# Reshaping a minibinder for a bacterial beta-ketoacyl-ACP reductase

The surface this binder covers on beta-ketoacyl-ACP reductase, an enzyme of bacterial fatty acid synthesis, consists of an exposed strand flanked by helices. The 82-residue binder starts with its first strand paired to the target's, its first helix on one side and its second strand on the other. All structures and outcomes here come from computational predictions assessed at the interface, not from measurements.

Target sequence: MNLGSGFRLSRALLRGMLKRRWGRIIGISSIVGMTGNPGQTNYAASKAGMVGFSKTLAAEVANRGITVNVVAPGFIKTPMTAALSNEQRERLLSVVPVGRLGSPEDVAAAVSYLASPEASYVTGATLHVNGGMAMI

Starting binder: MSEKEKKILEAVREVVIIVLSKPGEEIEKAVKEVMKELGLPPLEEPEDSDIIVIFAGVEINGEPRTLVAFFDIESERLPIRV

Modelled complex:
Amino acid sequence: MNLGSGFRLSRALLRGMLKRRWGRIIGISSIVGMTGNPGQTNYAASKAGMVGFSKTLAAEVANRGITVNVVAPGFIKTPMTAALSNEQRERLLSVVPVGRLGSPEDVAAAVSYLASPEASYVTGATLHVNGGMAMI
Amino acid sequence: MSEKEKKILEAVREVVIIVLSKPGEEIEKAVKEVMKELGLPPLEEPEDSDIIVIFAGVEINGEPRTLVAFFDIESERLPIRV
């Protein structure tokens, strides 16, 4: 995954947003690894870069009616988590205060809000959709 | 607000659900099917009129990729790109 590729595509799309003085740019960072594998470390690094880039871009385009935000999911129920044993699932849930895995619908609600006209004052933010597993 | 805006936000919601629930190699097909069901145009290249852009990291055949979905509220176009 390459932050630069997303940045180049966003720049091409900025022309329309700048012309209309309205836009929504939303990054969805990696979901947290379901097994605690080394892939979680790679996703965390990708997440940090996306957040930093989003804040810089947000500041540059804020006076053009364009918002730039990140949605950062926690543990999300996917086909991969369906393969977990009950013991593995209980271990994951022990660090999630709401007591359940999130769903793709939980993340989609956050993205839909950030994409909506009502979210015009939210920019440069990271919206953590993680059931309380990380309070940052 | 408008019916067009509601339809586009519904499309955004469905795309995010697909991105998070499907294997990376199945995402483009699944998005195409949902756009067809929503009565939206087929996938095309991004245009200057696109005003909502979503980035997500995915894996396709074990390789990381960046998925970009882009939306134009006025034209109701909804292409997706990996």

Each round alters the best design so far and is compared with it. Residues belong to the binder unless labelled as the target's.

## Round 1: alanine in place of Ser49, valine in place of Ile51, glutamate in place of Ile73

Predicted affinity is far lower, and the starting design stays. Ser49 makes a backbone hydrogen bond to target Arg20, while Ile51 and Ile73 lean on target Trp22. Smaller or charged replacements may weaken this corner, but the variant has no reliable placement to inspect.

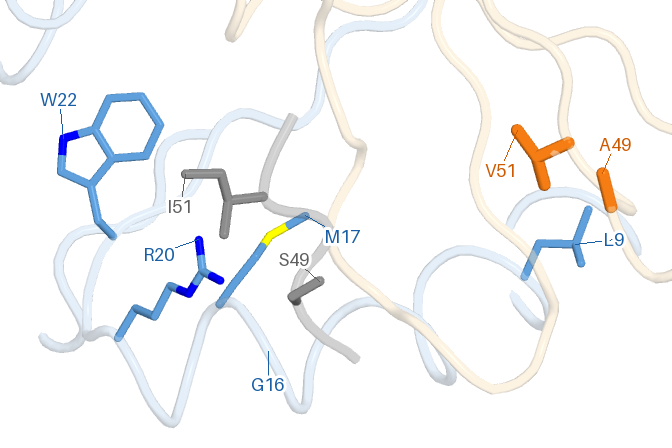
Val51 and Ala49, overlaid on the earlier pose near target Arg20 and Trp22, with old side chains gray, new ones orange and target residues blue. Dashes in these pictures mark polar contacts in a single prediction; the text follows the consensus of the predictions, so the two can differ.

## Round 2: histidine in place of Arg13, isoleucine in place of Asp48, lysine in place of Glu59

The modelled interface deteriorates sharply, leaving no trustworthy pose, and the changes are dropped. Arg13 rests on target Ala108, and Glu59 only grazes target Tyr43. Asp48 forms a salt bridge with target Arg15, which isoleucine cannot make.

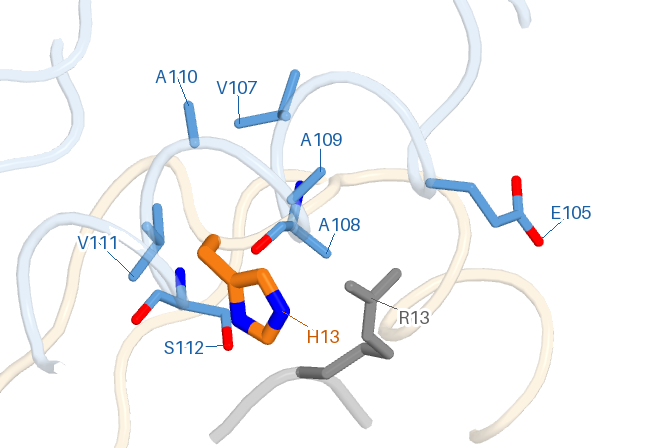
His13, overlaid on the earlier pose near target Ala108 and Ser112.

## Round 3: asparagine in place of Leu9, valine in place of Leu20, glutamate in place of Asp72

This set is predicted to be very damaging and is discarded. The original leucines cover target Ala115, Ser116, Pro104 and Val107, and Asp72 pairs with target Arg20. Lost hydrophobic coverage is a plausible cause, though the new binding position is uncertain.

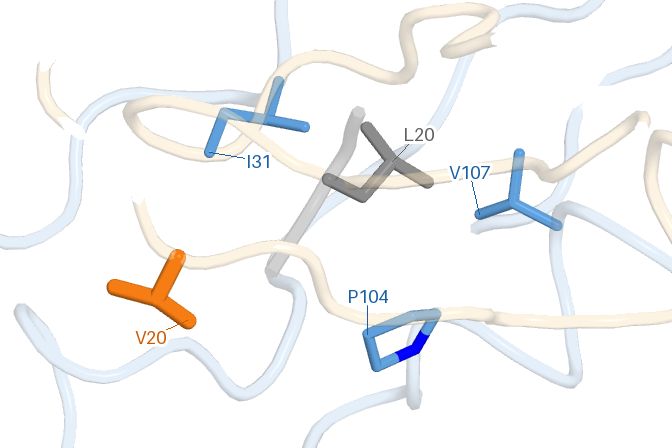
Val20, overlaid on the earlier pose near target Pro104 and Val107.

## Round 4: phenylalanine in place of Val16, leucine in place of Asp48, glutamate in place of Asp72

The variant underperforms badly in silico and is rejected. Phe16 retains target Ile28, Ala108 and Val111 but loses Val107, suggesting that a ring fits poorly. Leu48 gives up both the salt bridge to target Arg15 and the backbone bond to target Gly16. Glu72 preserves the bridge to target Arg20.

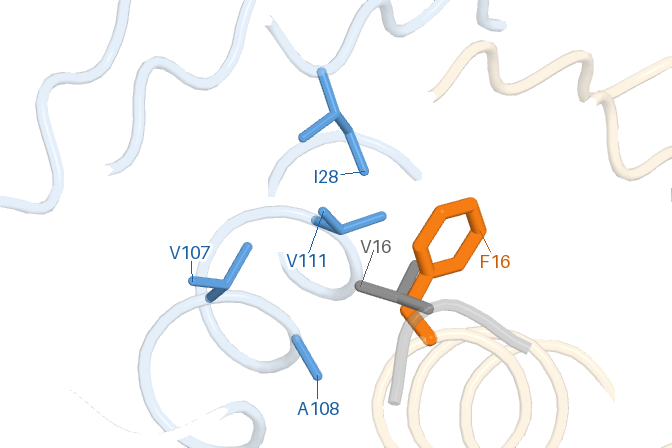
Phe16 among target Ile28, Val107, Ala108 and Val111.

## Round 5: aspartate in place of Arg13, valine in place of Ile51, leucine in place of Ala56

These changes are expected to reduce affinity greatly and are not kept. Asp13 reverses a charge beside target Ala108, Val51 offers target Trp22 less surface, and Leu56 adds bulk near target Ile28. Without a dependable pose, the cause stays open.

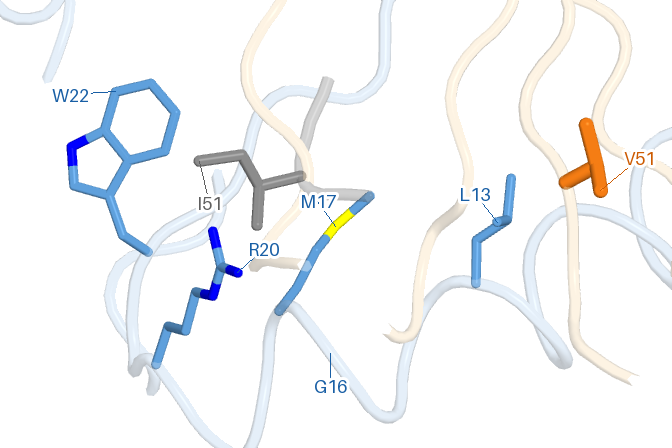
Val51, overlaid on the earlier pose near target Met17, Arg20 and Trp22.

## Round 6: lysine in place of Glu14, glutamate in place of Lys29, lysine in place of Pro41

Predicted affinity is higher, and all three changes carry forward. None of these helix and loop positions touches the target consistently, before or after, and Ile73 loses target Trp22. The contacts do not explain the gain.

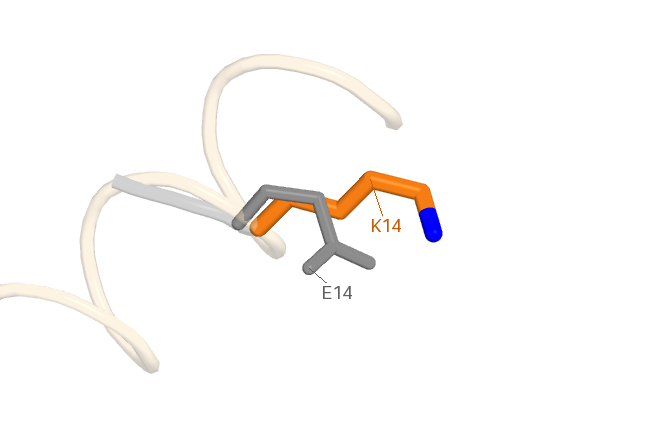
Lys14 in place of glutamate, with no target residue close enough to draw.

## Round 7: lysine in place of Glu5, tyrosine in place of Arg13, proline in place of Val53

The modelled interface deteriorates, so the round 6 design stays. Lys5 loses a glancing contact with target Pro117, and Tyr13 trades a hydrogen bond to target Ser112 for packing on target Glu105 and Ala109. Val53 pairs with the backbone of target Arg24 and Ile26, whereas Pro53 loses steady contact and the binder shifts. Proline has no amide hydrogen, so it probably disrupts strand pairing.

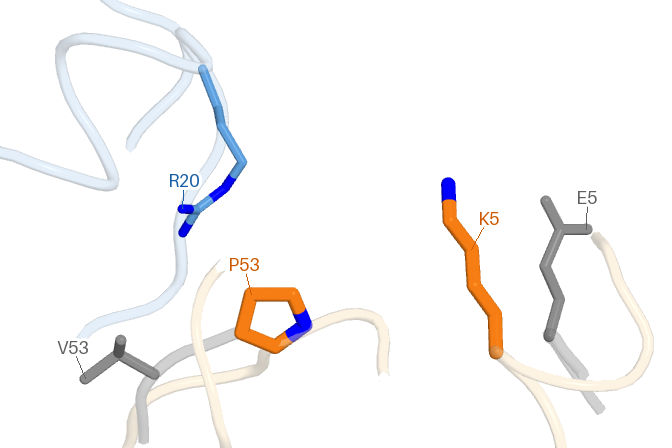
Pro53 and Lys5, with the old binder overlaid on the new pose and target Arg20 drawn.

## Round 8: arginine in place of Ser21, glutamine in place of Ser49, phenylalanine in place of Asp50

Predicted affinity falls steeply, and the set is abandoned. Ser21 brushes target Pro79 and Pro104, Ser49 bonds to target Arg20, and Asp50 has no steady partner. The larger replacements might crowd the interface, but no credible pose confirms this.

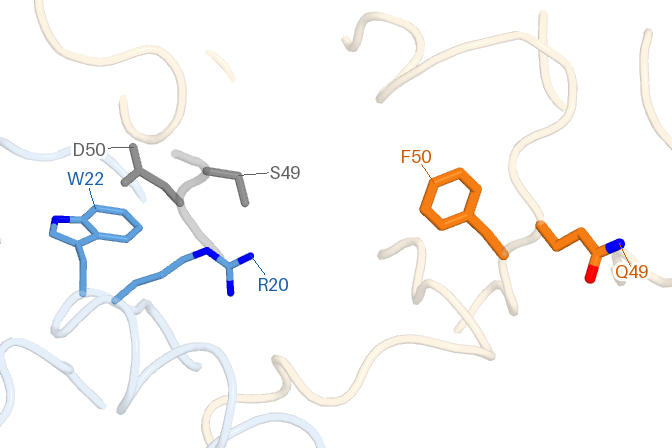
Gln49 and Phe50, overlaid on the earlier pose near target Arg20 and Trp22.

## Round 9: histidine in place of Arg13, phenylalanine in place of Leu20, glutamate in place of Asp50

This combination underperforms severely in silico, cannot be placed reliably and is dropped. Glu50 conserves a charge, while the other changes put rings against the target's helix, where Arg13 meets target Ala108 and Ser112 and Leu20 covers target Pro104 and Val107. No single culprit is isolated.

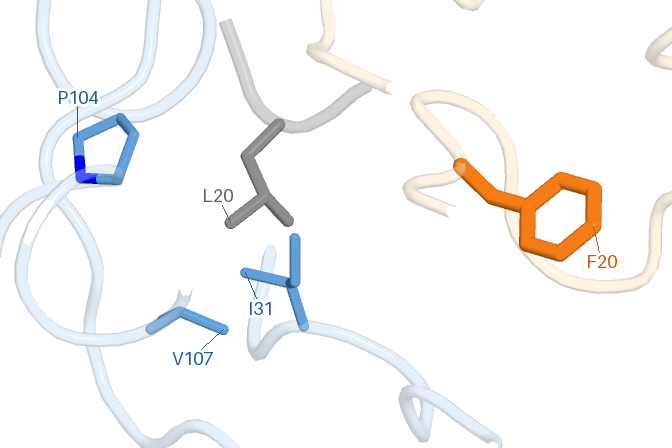
Phe20, overlaid on the earlier pose near target Pro104 and Val107.

## Round 10: glutamate in place of Met1, leucine in place of Val16, aspartate in place of Leu20

The changes are predicted to be highly damaging and go no further. Met1 hardly reaches target Pro117, but Val16 and Leu20 occupy the hydrophobic patch around target Val107. Extra bulk and a buried charge probably suit it poorly, though the resulting pose is unreliable.

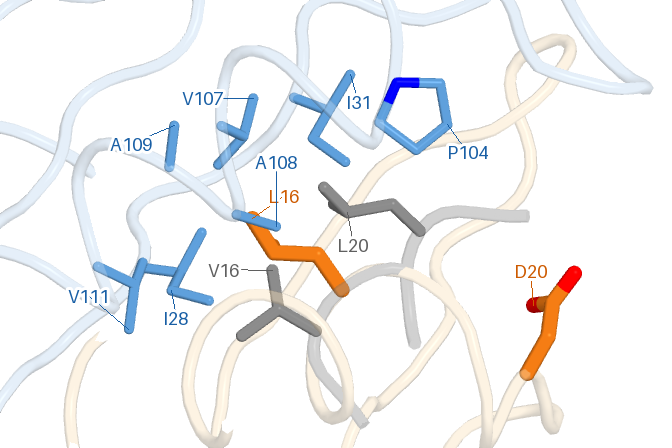
Leu16 and Asp20, overlaid on the earlier pose near target Ile28, Pro104, Val107 and Val111.

## Round 11: glutamate in place of Ile17, glutamate in place of Ala56, isoleucine in place of Leu67

This variant outperforms in silico and becomes the best design so far. Where alanine just skims target Ile28, Glu56 forms a backbone bond with it and packs on target Met50. Glu17 loses target Pro104 and sits near the like charge of target Glu105, while position 67 remains out of contact.

The binder also shifts, and its strand slides by one residue: Ile52 and Ile54 inherit the backbone pairing of Val53 and Phe55. Asp50 gains a salt bridge to target Arg20, and Glu47 a backbone bond to target Gly16. This new register may explain the gain, but no change earns the credit alone.

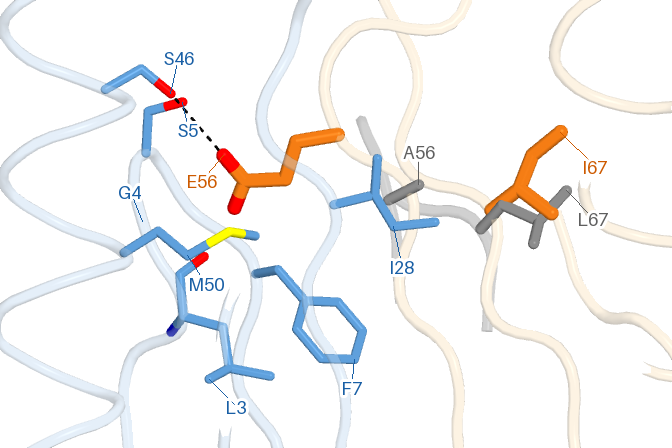
Glu56 and Ile67, with target Phe7, Ile28 and Met50.

## Round 12: alanine in place of Ile51, tryptophan in place of Phe55, methionine in place of Phe70

Predicted affinity is lower, and the round 11 design stays. Trp55 still meets target Ile28, and Met70 target Leu13. Ala51, however, gives up isoleucine's packing on target Trp22, Arg24 and Ala115, probably leaving that hollow underfilled.

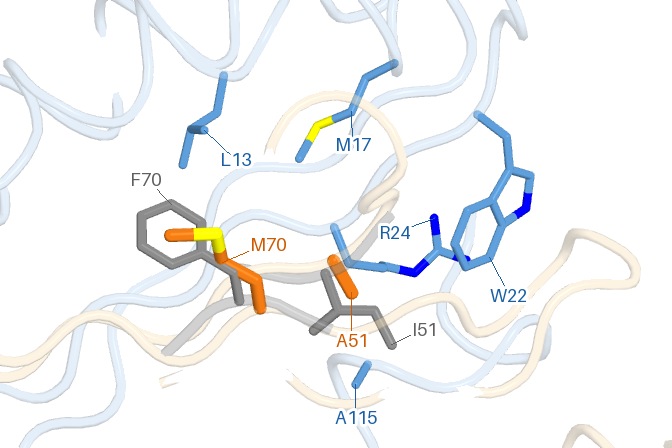
Ala51 and Met70, with target Leu13, Trp22, Arg24 and Ala115.

## Round 13: tryptophan in place of Glu47, leucine in place of Ile51, leucine in place of Phe55

These changes are expected to reduce affinity and are set aside. Trp47 keeps its backbone bond but loses target Leu13, and Leu55 retains target Ile28. Leu51 loses target Trp22 despite matching isoleucine in size, hinting that shape matters here.

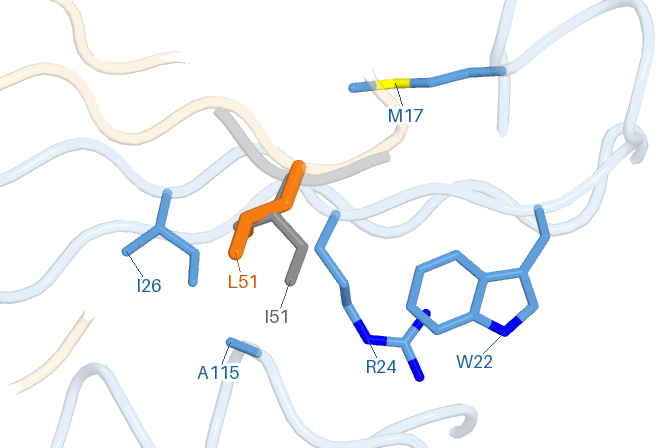
Leu51 near target Trp22, Arg24 and Ala115.

## Round 14: tyrosine in place of Arg13, isoleucine in place of Leu20, glutamate in place of Asp50

The set is predicted to be tolerated, without displacing the best design so far. Tyr13 spreads onto target Glu105 and Ala109, Ile20 adds target Met34 to leucine's contacts, and Glu50 keeps the bridge to target Arg20. Losses elsewhere, including Ser49's bond to that arginine, may offset the additions.

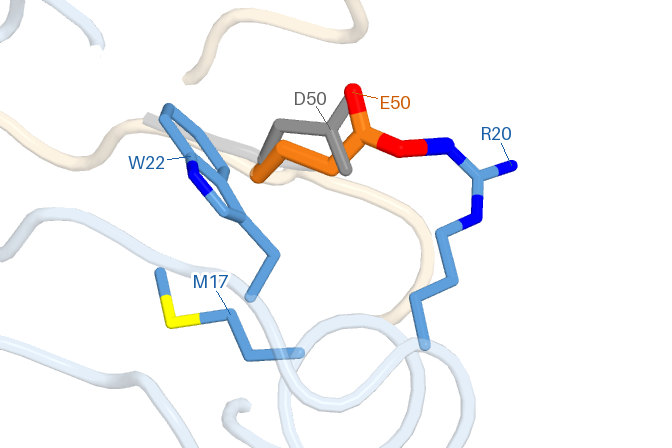
Glu50 near target Arg20 and Trp22.

## Round 15: serine in place of Glu17, glutamate in place of Lys22, aspartate in place of Glu47

Predicted affinity is essentially unchanged, so nothing carries forward. Ser17 removes the like charge beside target Glu105 but sacrifices packing, and Glu22 loses a faint contact with target Pro79. Asp47 adds a salt bridge to target Arg15, with no net benefit.

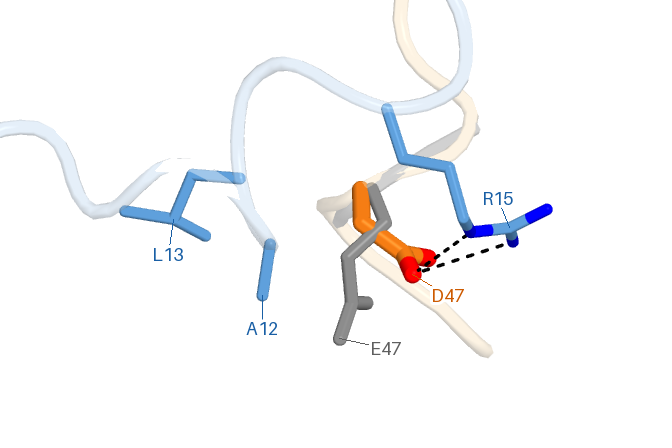
Asp47 near target Leu13 and Arg15.

## Round 16: leucine in place of Met1, methionine in place of Arg13, arginine in place of Glu47

The modelled interface holds level, and the changes are not adopted. Leu1 settles onto target Pro117, and Met13 touches target Ser112 as well as Ala108. Arg47 brings a like charge near target Arg15 yet preserves the backbone bond to target Gly16, which may matter more.

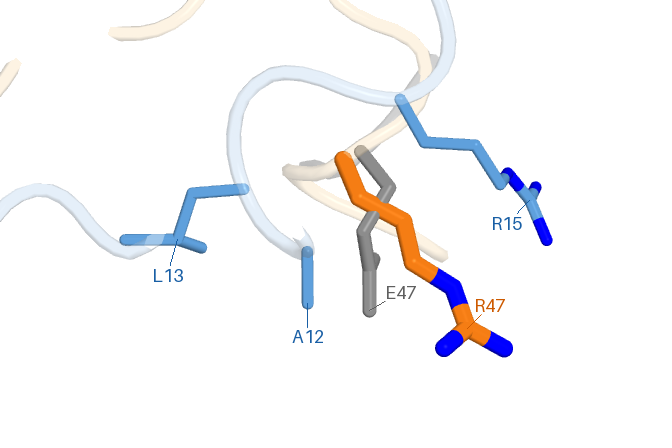
Arg47 near target Leu13 and Arg15.

## Round 17: arginine in place of Glu17, valine in place of Lys22, serine in place of Glu47

This variant performs about equally in silico and is not retained. Arg17 replaces a like-charge encounter with a salt bridge to target Glu105, Ser47 hydrogen-bonds to target Arg15, and Val22 leaves target Pro79. Such peripheral polar contacts may add little because water competes for them.

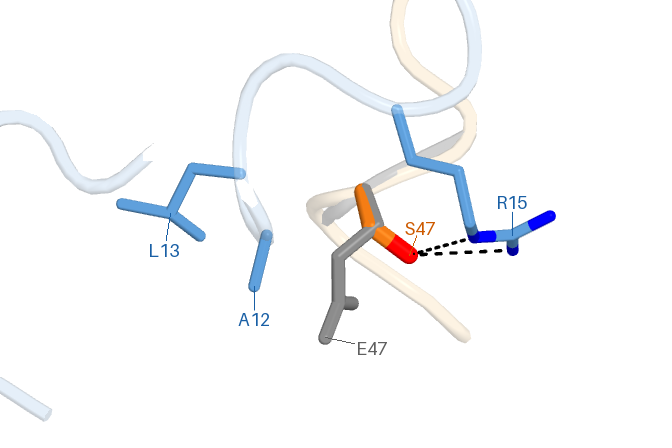
Ser47 near target Leu13 and Arg15.

## Round 18: aspartate in place of Ser21, serine in place of Gly57, phenylalanine in place of Thr66

Predicted affinity is much lower, and the changes are rejected. Asp21 still only brushes target Pro79, Ser57 gains a hydrogen bond to target Ser30, and Phe66 reaches target Leu3 as well as Phe7. The binder shifts, but these added contacts do not explain the decline.

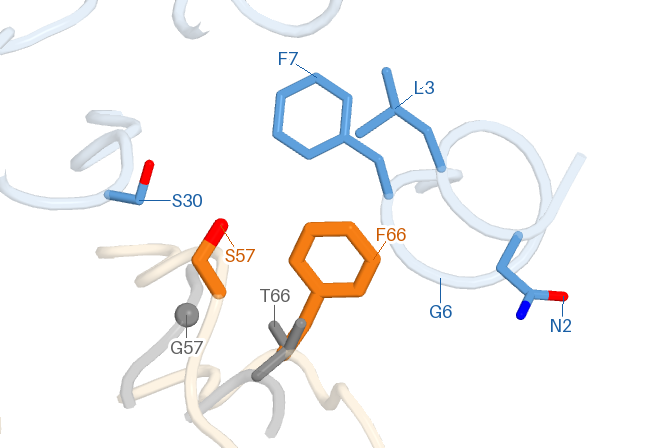
Phe66 and Ser57, with target Leu3, Phe7 and Ser30.

## The final design

The round 11 design is the best overall, with a confidently modelled interface and far higher predicted affinity than the start. It carries Lys14, Glu29 and Lys41 from round 6, plus Glu17, Glu56 and Ile67.

Final binder: MSEKEKKILEAVRKVVEIVLSKPGEEIEEAVKEVMKELGLKPLEEPEDSDIIVIFEGVEINGEPRTIVAFFDIESERLPIRV

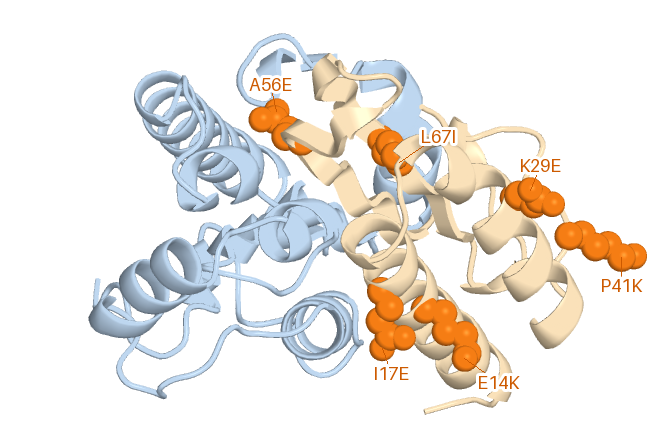
The final complex, with the target pale blue, the binder pale orange and side chains that differ from the start as orange spheres.

## What this target wants from a binder

The predictions favor a strand whose backbone, at positions 50, 52, 54 and 56, pairs with target Arg24, Ile26 and Ile28. Hydrophobic side chains support it: isoleucine at 51 against target Trp22, Val53 against target Val111, and Phe70 from the next strand against target Leu13. An acidic residue at 50 suits target Arg20.

On the helix, they favor leucine at 9, compact valine at 16, and leucine or isoleucine at 20, covering the target from Pro104 to Ser116. Positions 17 and 47 accept either charge, and tyrosine or methionine can be accommodated at 13.

Because changes always come in groups, the cautions are inferences. The predictions argue against proline in the pairing strand, replacing Ile51, hydrophobic residues in place of Asp48, extra bulk at 16, and polar or charged residues at 9 and 20.